Side chains at the interface of a minibinder and a Bet v1-like protein

The starting design is a 64-residue helical minibinder that lays its third helix against a Bet v1-like protein from Dikarya. That helix meets an aspartate-rich helical stretch of the target and the neighbouring loops, while the second helix adds a small contact.

Target: MASRIPMSNFVIESAVIEAPFSDVWHLIKLQDFAKFYSALEKSEWVKGTSPDTDIVRWTFKDGTVLEVKQEEHSTIEHYITYSIISSQPALTYTSAVSTVRLYPVTSGEHAGQTFVTWTGNFSSDADADAIEDAKFKRREALTDLAKAVAKK

Starting binder: SEVARMFAELRGNPALPRAEEEFRRERAEGGLSDEKRRYLPKKFRLQLKYAVKQQRADQARAAQ

Predicted starting complex, target first:
């Protein structure tokens, strides 16, 4: 029997957004996601006596509350990586780490537009429903992002 | 069915009527895409899974 390393659940969604790079990048701050993402009621930095100071709370219109920790933010390579550190209601899986990354489109019919990838690595206990939910939310958010920058 | 088992387990848990109300509200929204319409039942099932996990954790902690 062949021995295999268990695969993590990886998701990726992407879009070409018909807007200049700087317009799109300006919105990619965890605390500002509610400015474009229609499922969010509010997004805000969490402050307090906790040792963690890089935590953003996302309050969804459906009542779900996530707290995400900003793990990496690169203004040079234009990505933000975050992990889910708490959820109410509790997640069905152990962990998820996500990255939103932007690339300028430099050639072809979409030159001058922005390519966005939104990845996630989920622990192996994430089931198909959790994975489908993560993929749908990413596609919905990318659609909303495109709309938000088009209004400029 | 899996949903029926979760309904039985969540009997009396306020998370159940909250999830049902949110499902009904979102389904009734105008302008739903076909993709979102297919997604909403899956989202509802996932919300029930969250509630079951939380209830079992609470019960385990109370038994300590």

Every structure and binding outcome here is computed, and none is measured. Each round makes one mutation in the binder and compares it with the reference, the best design so far.

Round 1 is Y39M. On helix 3, Tyr39 hydrogen-bonds to target Asp133 and Lys137 and rests against Asp133 and Phe136. Which direction does binding move?

Prediction: Downward. The variant has no reliable pose, but methionine lacks both ring and hydroxyl, which probably matters.

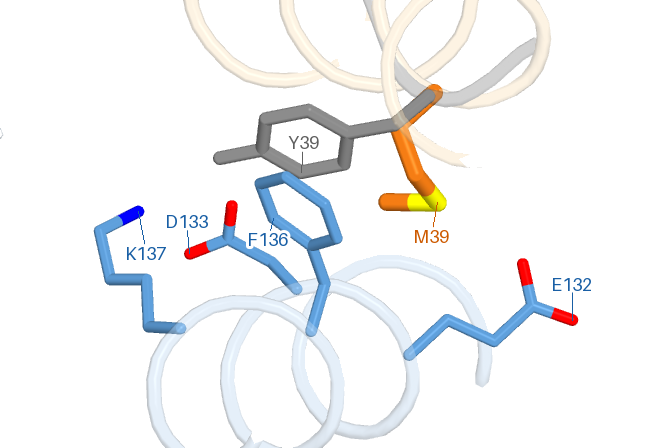
Y39M, with the old side chain gray, the new one orange, and target Glu132, Asp133, Phe136 and Lys137 blue. Throughout, dashed lines are the polar contacts of just the one model drawn; some don't hold up in repeat predictions, and the text doesn't count them.

Round 2, Y39L, replaces the same tyrosine with a branched side chain. In which direction does it push binding?

Prediction: Steeply downward. The placement is again uncertain. Hydrophobic bulk alone seems a poor substitute for tyrosine.

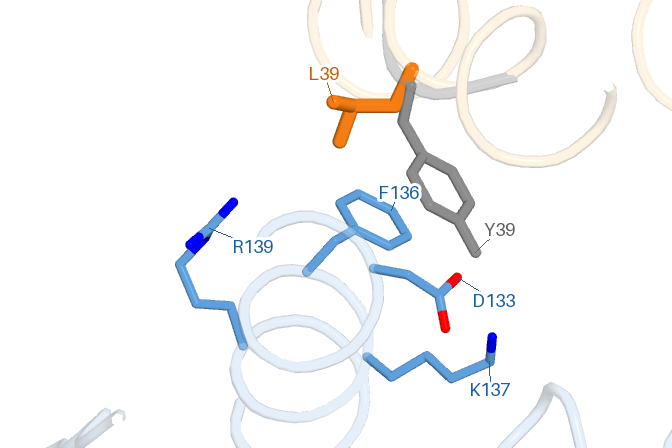
Y39L laid onto the reference pose, near target Asp133, Phe136 and Lys137.

Round 3 turns to Ala8 on helix 1, which has no consistent contact with the target. Does A8R favour binding or disfavour it?

Prediction: Disfavours it. No dependable pose emerges, and the contacts do not explain the loss.

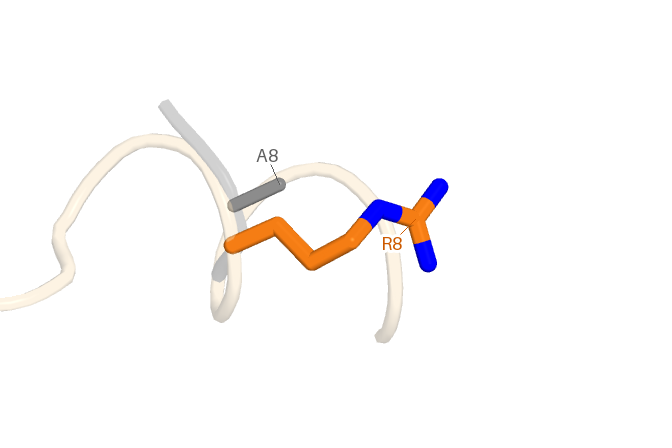
A8R, with no target residue close enough to draw.

Round 4 changes Arg45, which forms a salt bridge from helix 3 to target Asp129. What's the verdict on R45S?

Prediction: Unfavourable, with much weaker binding. The pose is unresolved, but short, neutral serine presumably forfeits the charge pairing.

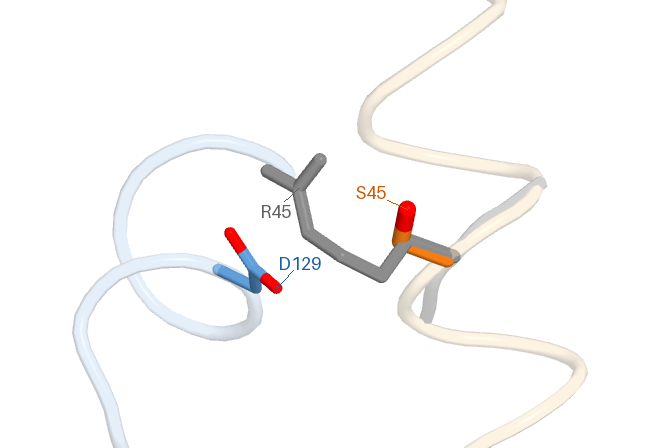
R45S laid onto the reference pose, beside target Asp129.

Round 5 is K42M. Lys42, on helix 3, only grazes target Glu132. Which direction does binding move?

Prediction: Sharply upward, and K42M enters the reference. Met42 settles against target Asp129, Glu132 and Asp133, although binder Gln47 loses its hydrogen bond to target Asp62. Acidic side chains also contain nonpolar carbons, and covering them may be worth more than a positive charge with no salt bridge.

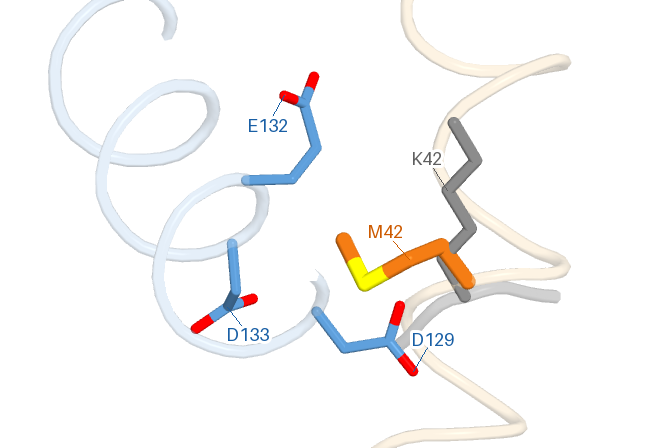
K42M among target Asp129, Glu132 and Asp133.

Round 6 moves along helix 3 to Tyr50, which lies against the target's loop residues Pro89, Leu91 and Thr92. In which direction does Y50Q push binding?

Prediction: Downward. Gln50 still touches target Thr92 and hydrogen-bonds to the Ala90 backbone, but that apparently cannot repay the lost hydrophobic contact with Pro89 and Leu91.

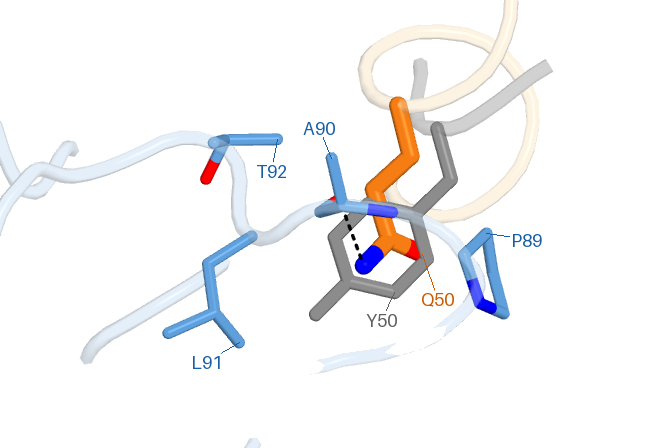
Y50Q beside target Pro89, Ala90, Leu91 and Thr92.

Round 7 returns to Arg45 and its salt bridge with target Asp129. Does R45F favour binding or disfavour it?

Prediction: Disfavours it. Phe45 only brushes the aspartate. With both serine and phenylalanine falling short, charge looks more important here than bulk.

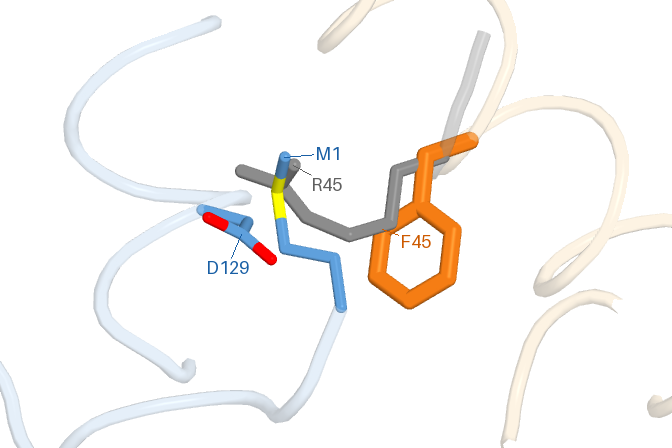
R45F with target Met1 and Asp129.

Round 8 repeats Y39M, now with Met42 present. In this reference, Tyr39 hydrogen-bonds to target Asp133 and leans on it and Phe136. What's the verdict?

Prediction: Strongly unfavourable. The binder cannot be placed with confidence, and better packing nearby does not appear to make the tyrosine dispensable.

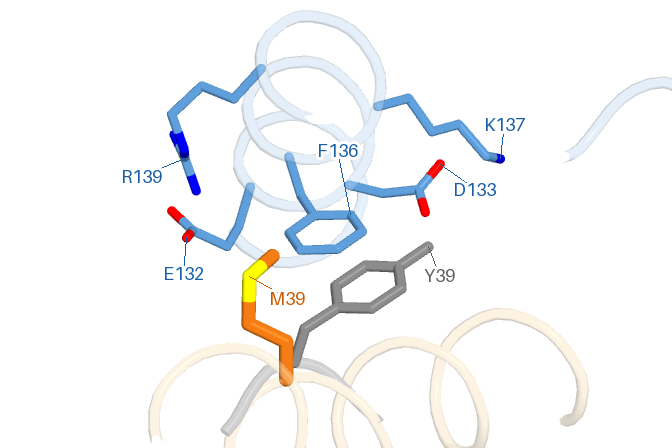
Y39M laid onto the reference pose, near target Asp133, Phe136 and Lys137.

Round 9 is K53I. Late in helix 3, Lys53 donates a hydrogen bond to the backbone of target Leu91. Which direction does binding move?

Prediction: Far downward. Ile53 touches target Thr92, but its side chain cannot donate a hydrogen bond, the likely source of the loss.

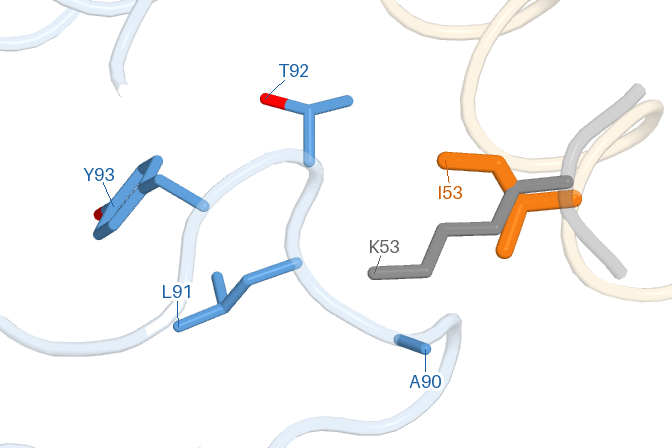
K53I beside target Ala90, Leu91, Thr92 and Tyr93.

Round 10 alters Lys43 on helix 3, the salt-bridge partner of Asp62 in a target loop. In which direction does K43Q push binding?

Prediction: Sharply downward. There is no trustworthy pose to inspect. Glutamine is polar but neutral, which points to the missing charge.

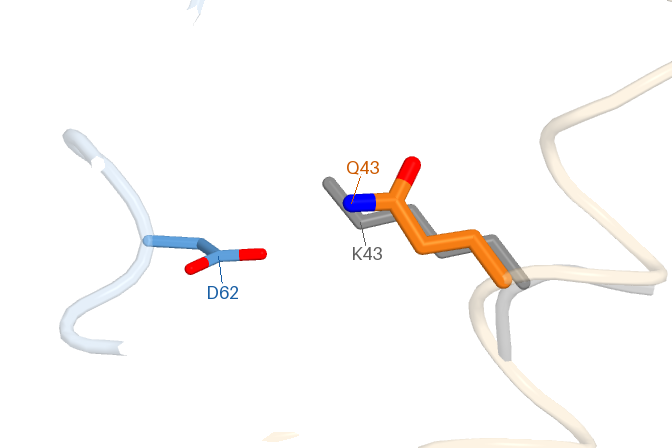
K43Q laid onto the reference pose, beside target Asp62.

Round 11 visits helix 2, where Glu22 makes only glancing contact with target Asp62. Does E22N favour binding or disfavour it?

Prediction: Favours it, and E22N joins K42M in the reference. Asn22 sits against target Asp62 and hydrogen-bonds to its backbone. Binder Gln47 regains its bond to that aspartate, and binder Lys53 now touches target Thr92. The shorter, neutral amide plausibly removes repulsion between two acids while supplying a donor.

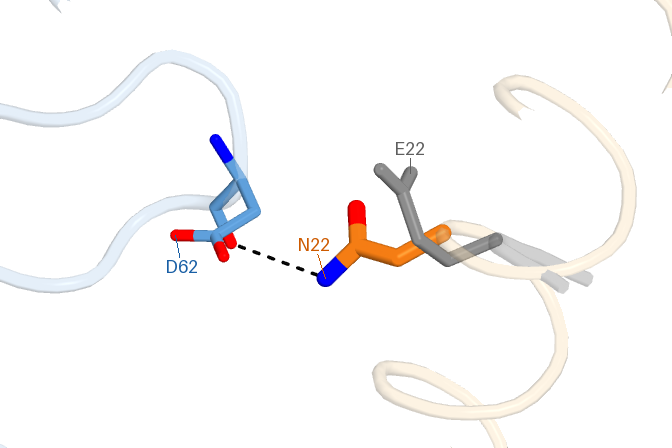
E22N beside target Asp62.

Round 12 changes Lys36, early in helix 3, which lies against target Phe136 and forms a salt bridge with Glu140. What's the verdict on K36Y?

Prediction: Unfavourable, by a wide margin. Tyr36 keeps the phenylalanine contact but loses the bridge. Binder Asn22 also lets go of target Asp62, and the hydrogen bond from binder Gln47 disappears, so the cost may extend beyond one charge pair.

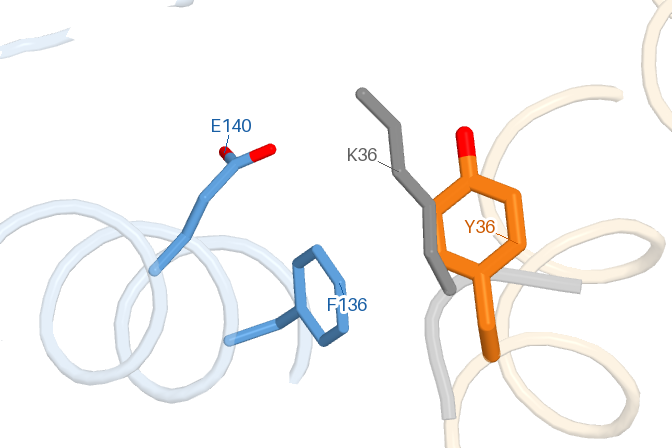
K36Y with target Phe136 and Glu140.

Round 13 is Y39N, putting a small amide where tyrosine bonds to target Asp133 and presses against it and Phe136. Which direction does binding move?

Prediction: Far downward. The pose is uncertain, but polarity without the ring's reach and surface seems insufficient.

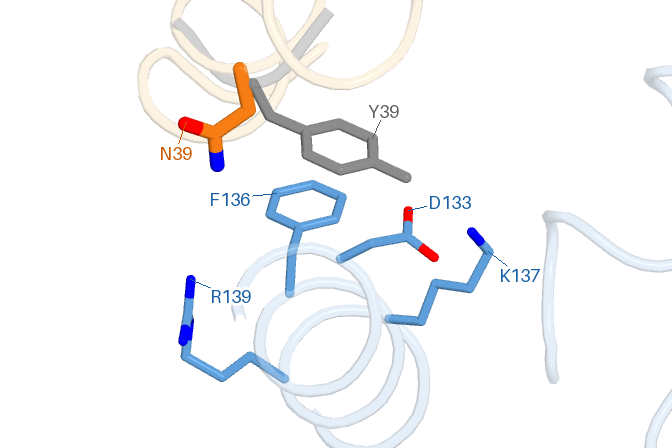
Y39N laid onto the reference pose, near target Asp133, Phe136 and Lys137.

Round 14 revisits Met42, nestled against target Asp129, Glu132 and Asp133. In which direction does M42L push binding?

Prediction: Nowhere; it stays about level, and the reference keeps methionine. Leu42 touches the same residues, suggesting that this spot accepts medium-sized hydrophobic side chains of different shapes.

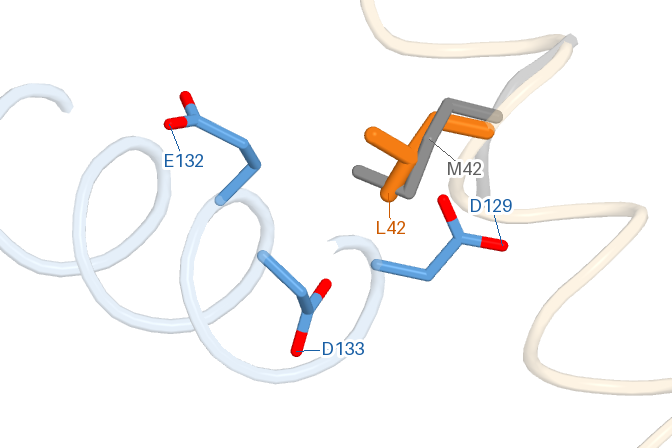
M42L among target Asp129, Glu132 and Asp133.

Round 15 goes back to Lys43, which both touches target Asp62 and pairs with its charge. Does K43H favour binding or disfavour it?

Prediction: Strongly disfavours it. His43 stays against the aspartate and hydrogen-bonds to it, while binder Gln54 gains a bond to the target's Ala90 backbone. Histidine is mostly neutral, so, as with glutamine, polarity apparently cannot replace the salt bridge.

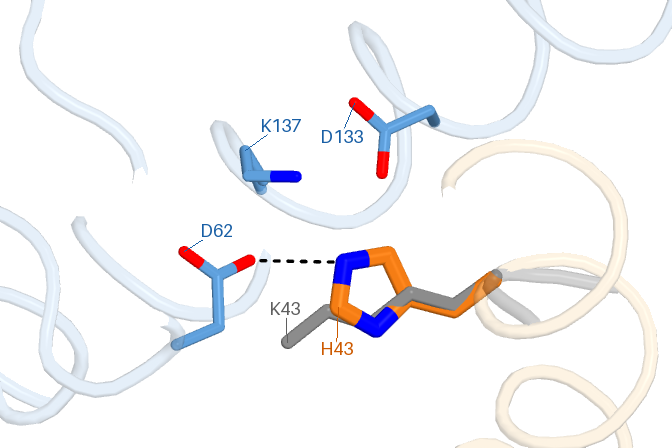
K43H with target Asp62, Asp133 and Lys137.

Round 16 changes Glu35 on helix 3, which rests on target Phe136 and forms a salt bridge with Arg139. What's the verdict on E35M?

Prediction: Unfavourable, with weaker binding. Met35 touches both target residues, so the lost negative charge is the probable cause.

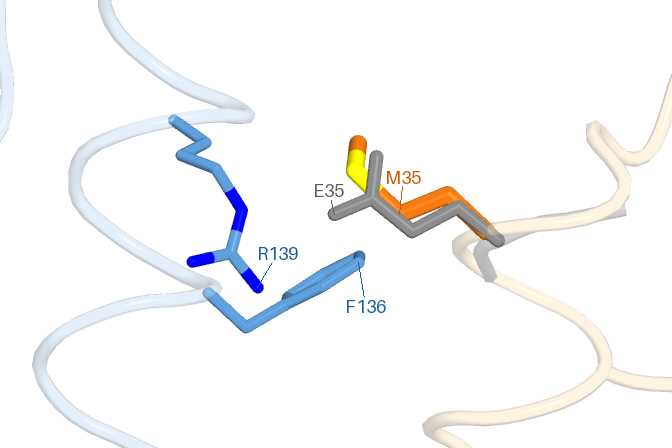
E35M with target Phe136 and Arg139.

Round 17 is L46Y. In the middle of helix 3, Leu46 fits against target Asp129, Ala130 and Asp133. Which direction does binding move?

Prediction: Steeply downward. Tyr46 keeps those partners, reaches target Thr92 and hydrogen-bonds to it, so the contacts do not account for the drop. Crowding by the larger ring is one possibility.

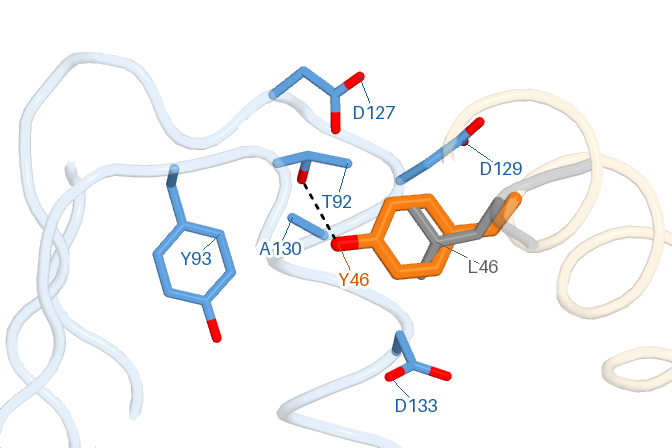
L46Y among target Thr92, Asp129, Ala130 and Asp133.

Round 18 returns to Tyr50, lying across target Pro89, Leu91 and Thr92. In which direction does Y50M push binding?

Prediction: Upward, and Y50M is carried into the reference. Met50 retains target Pro89 and Leu91, the hydrophobic partners that glutamine loses, and binder Gln54 gains a hydrogen bond to the target's Ala90 backbone. A flexible nonpolar chain may let the helix settle better against this loop.

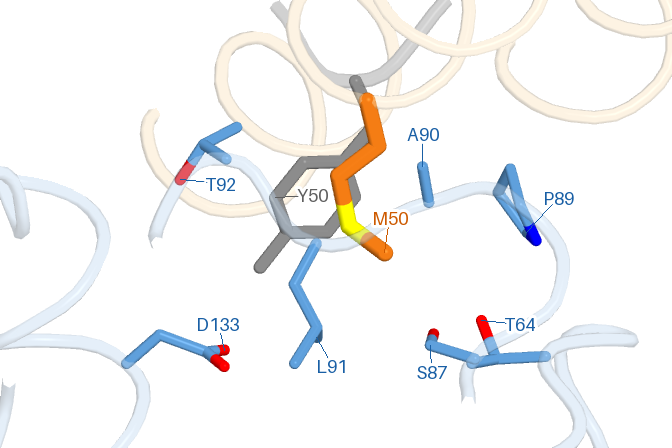
Y50M beside target Pro89, Ala90, Leu91 and Thr92.

Round 19 tries Y39L in the updated reference, where Tyr39 bonds to target Asp133 and Lys137 and lies against Asp133 and Phe136. Does it favour binding or disfavour it?

Prediction: Heavily disfavours it. Leu39 finds no lasting contact, and the binder shifts. Its Lys43 loses both packing and salt bridge with target Asp62, and its Leu46 leaves target Asp129. The tyrosine seems to help hold the whole helix in position.

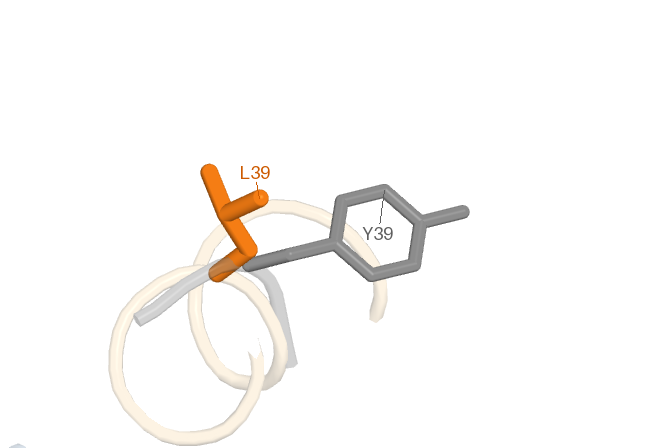
Y39L, with the old binder laid onto the new pose and no target residue close enough to draw.

The best design in the series combines E22N, K42M and Y50M, and is predicted to bind far better than the start, with a confidently modelled interface.

Final binder: SEVARMFAELRGNPALPRAEENFRRERAEGGLSDEKRRYLPMKFRLQLKMAVKQQRADQARAAQ

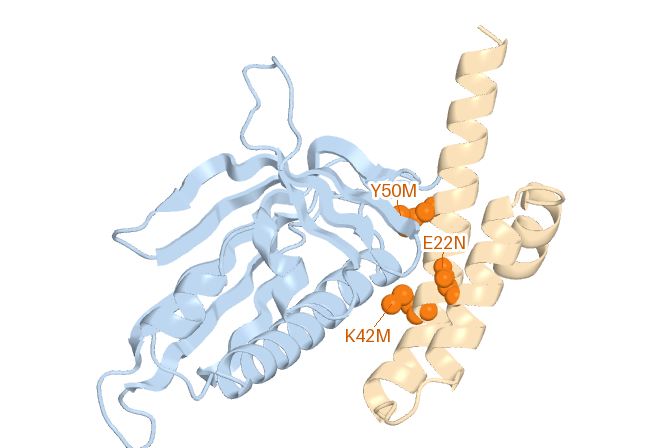
The final complex, with the target pale blue, the binder pale orange, and the E22N, K42M and Y50M side chains as orange spheres.

Against this target, the predictions favour an interface carried by helix 3, with tyrosine at position 39 meeting target Asp133, Phe136 and Lys137. They also favour matched charges: binder Glu35 with target Arg139, binder Lys36 with target Glu140, binder Lys43 with target Asp62, and binder Arg45 with target Asp129.

For packing, the predicted preference is for medium-sized nonpolar side chains: methionine or leucine at binder position 42, leucine at 46 and methionine at 50. Binder Asn22 and Lys53 supply hydrogen bonds to the backbone of the target's loops. The changes to avoid, on these predictions, are removing the tyrosine at 39, neutralising those salt bridges, and placing tyrosine at 46, glutamine at 50 or isoleucine at 53, even when the replacement makes a new contact.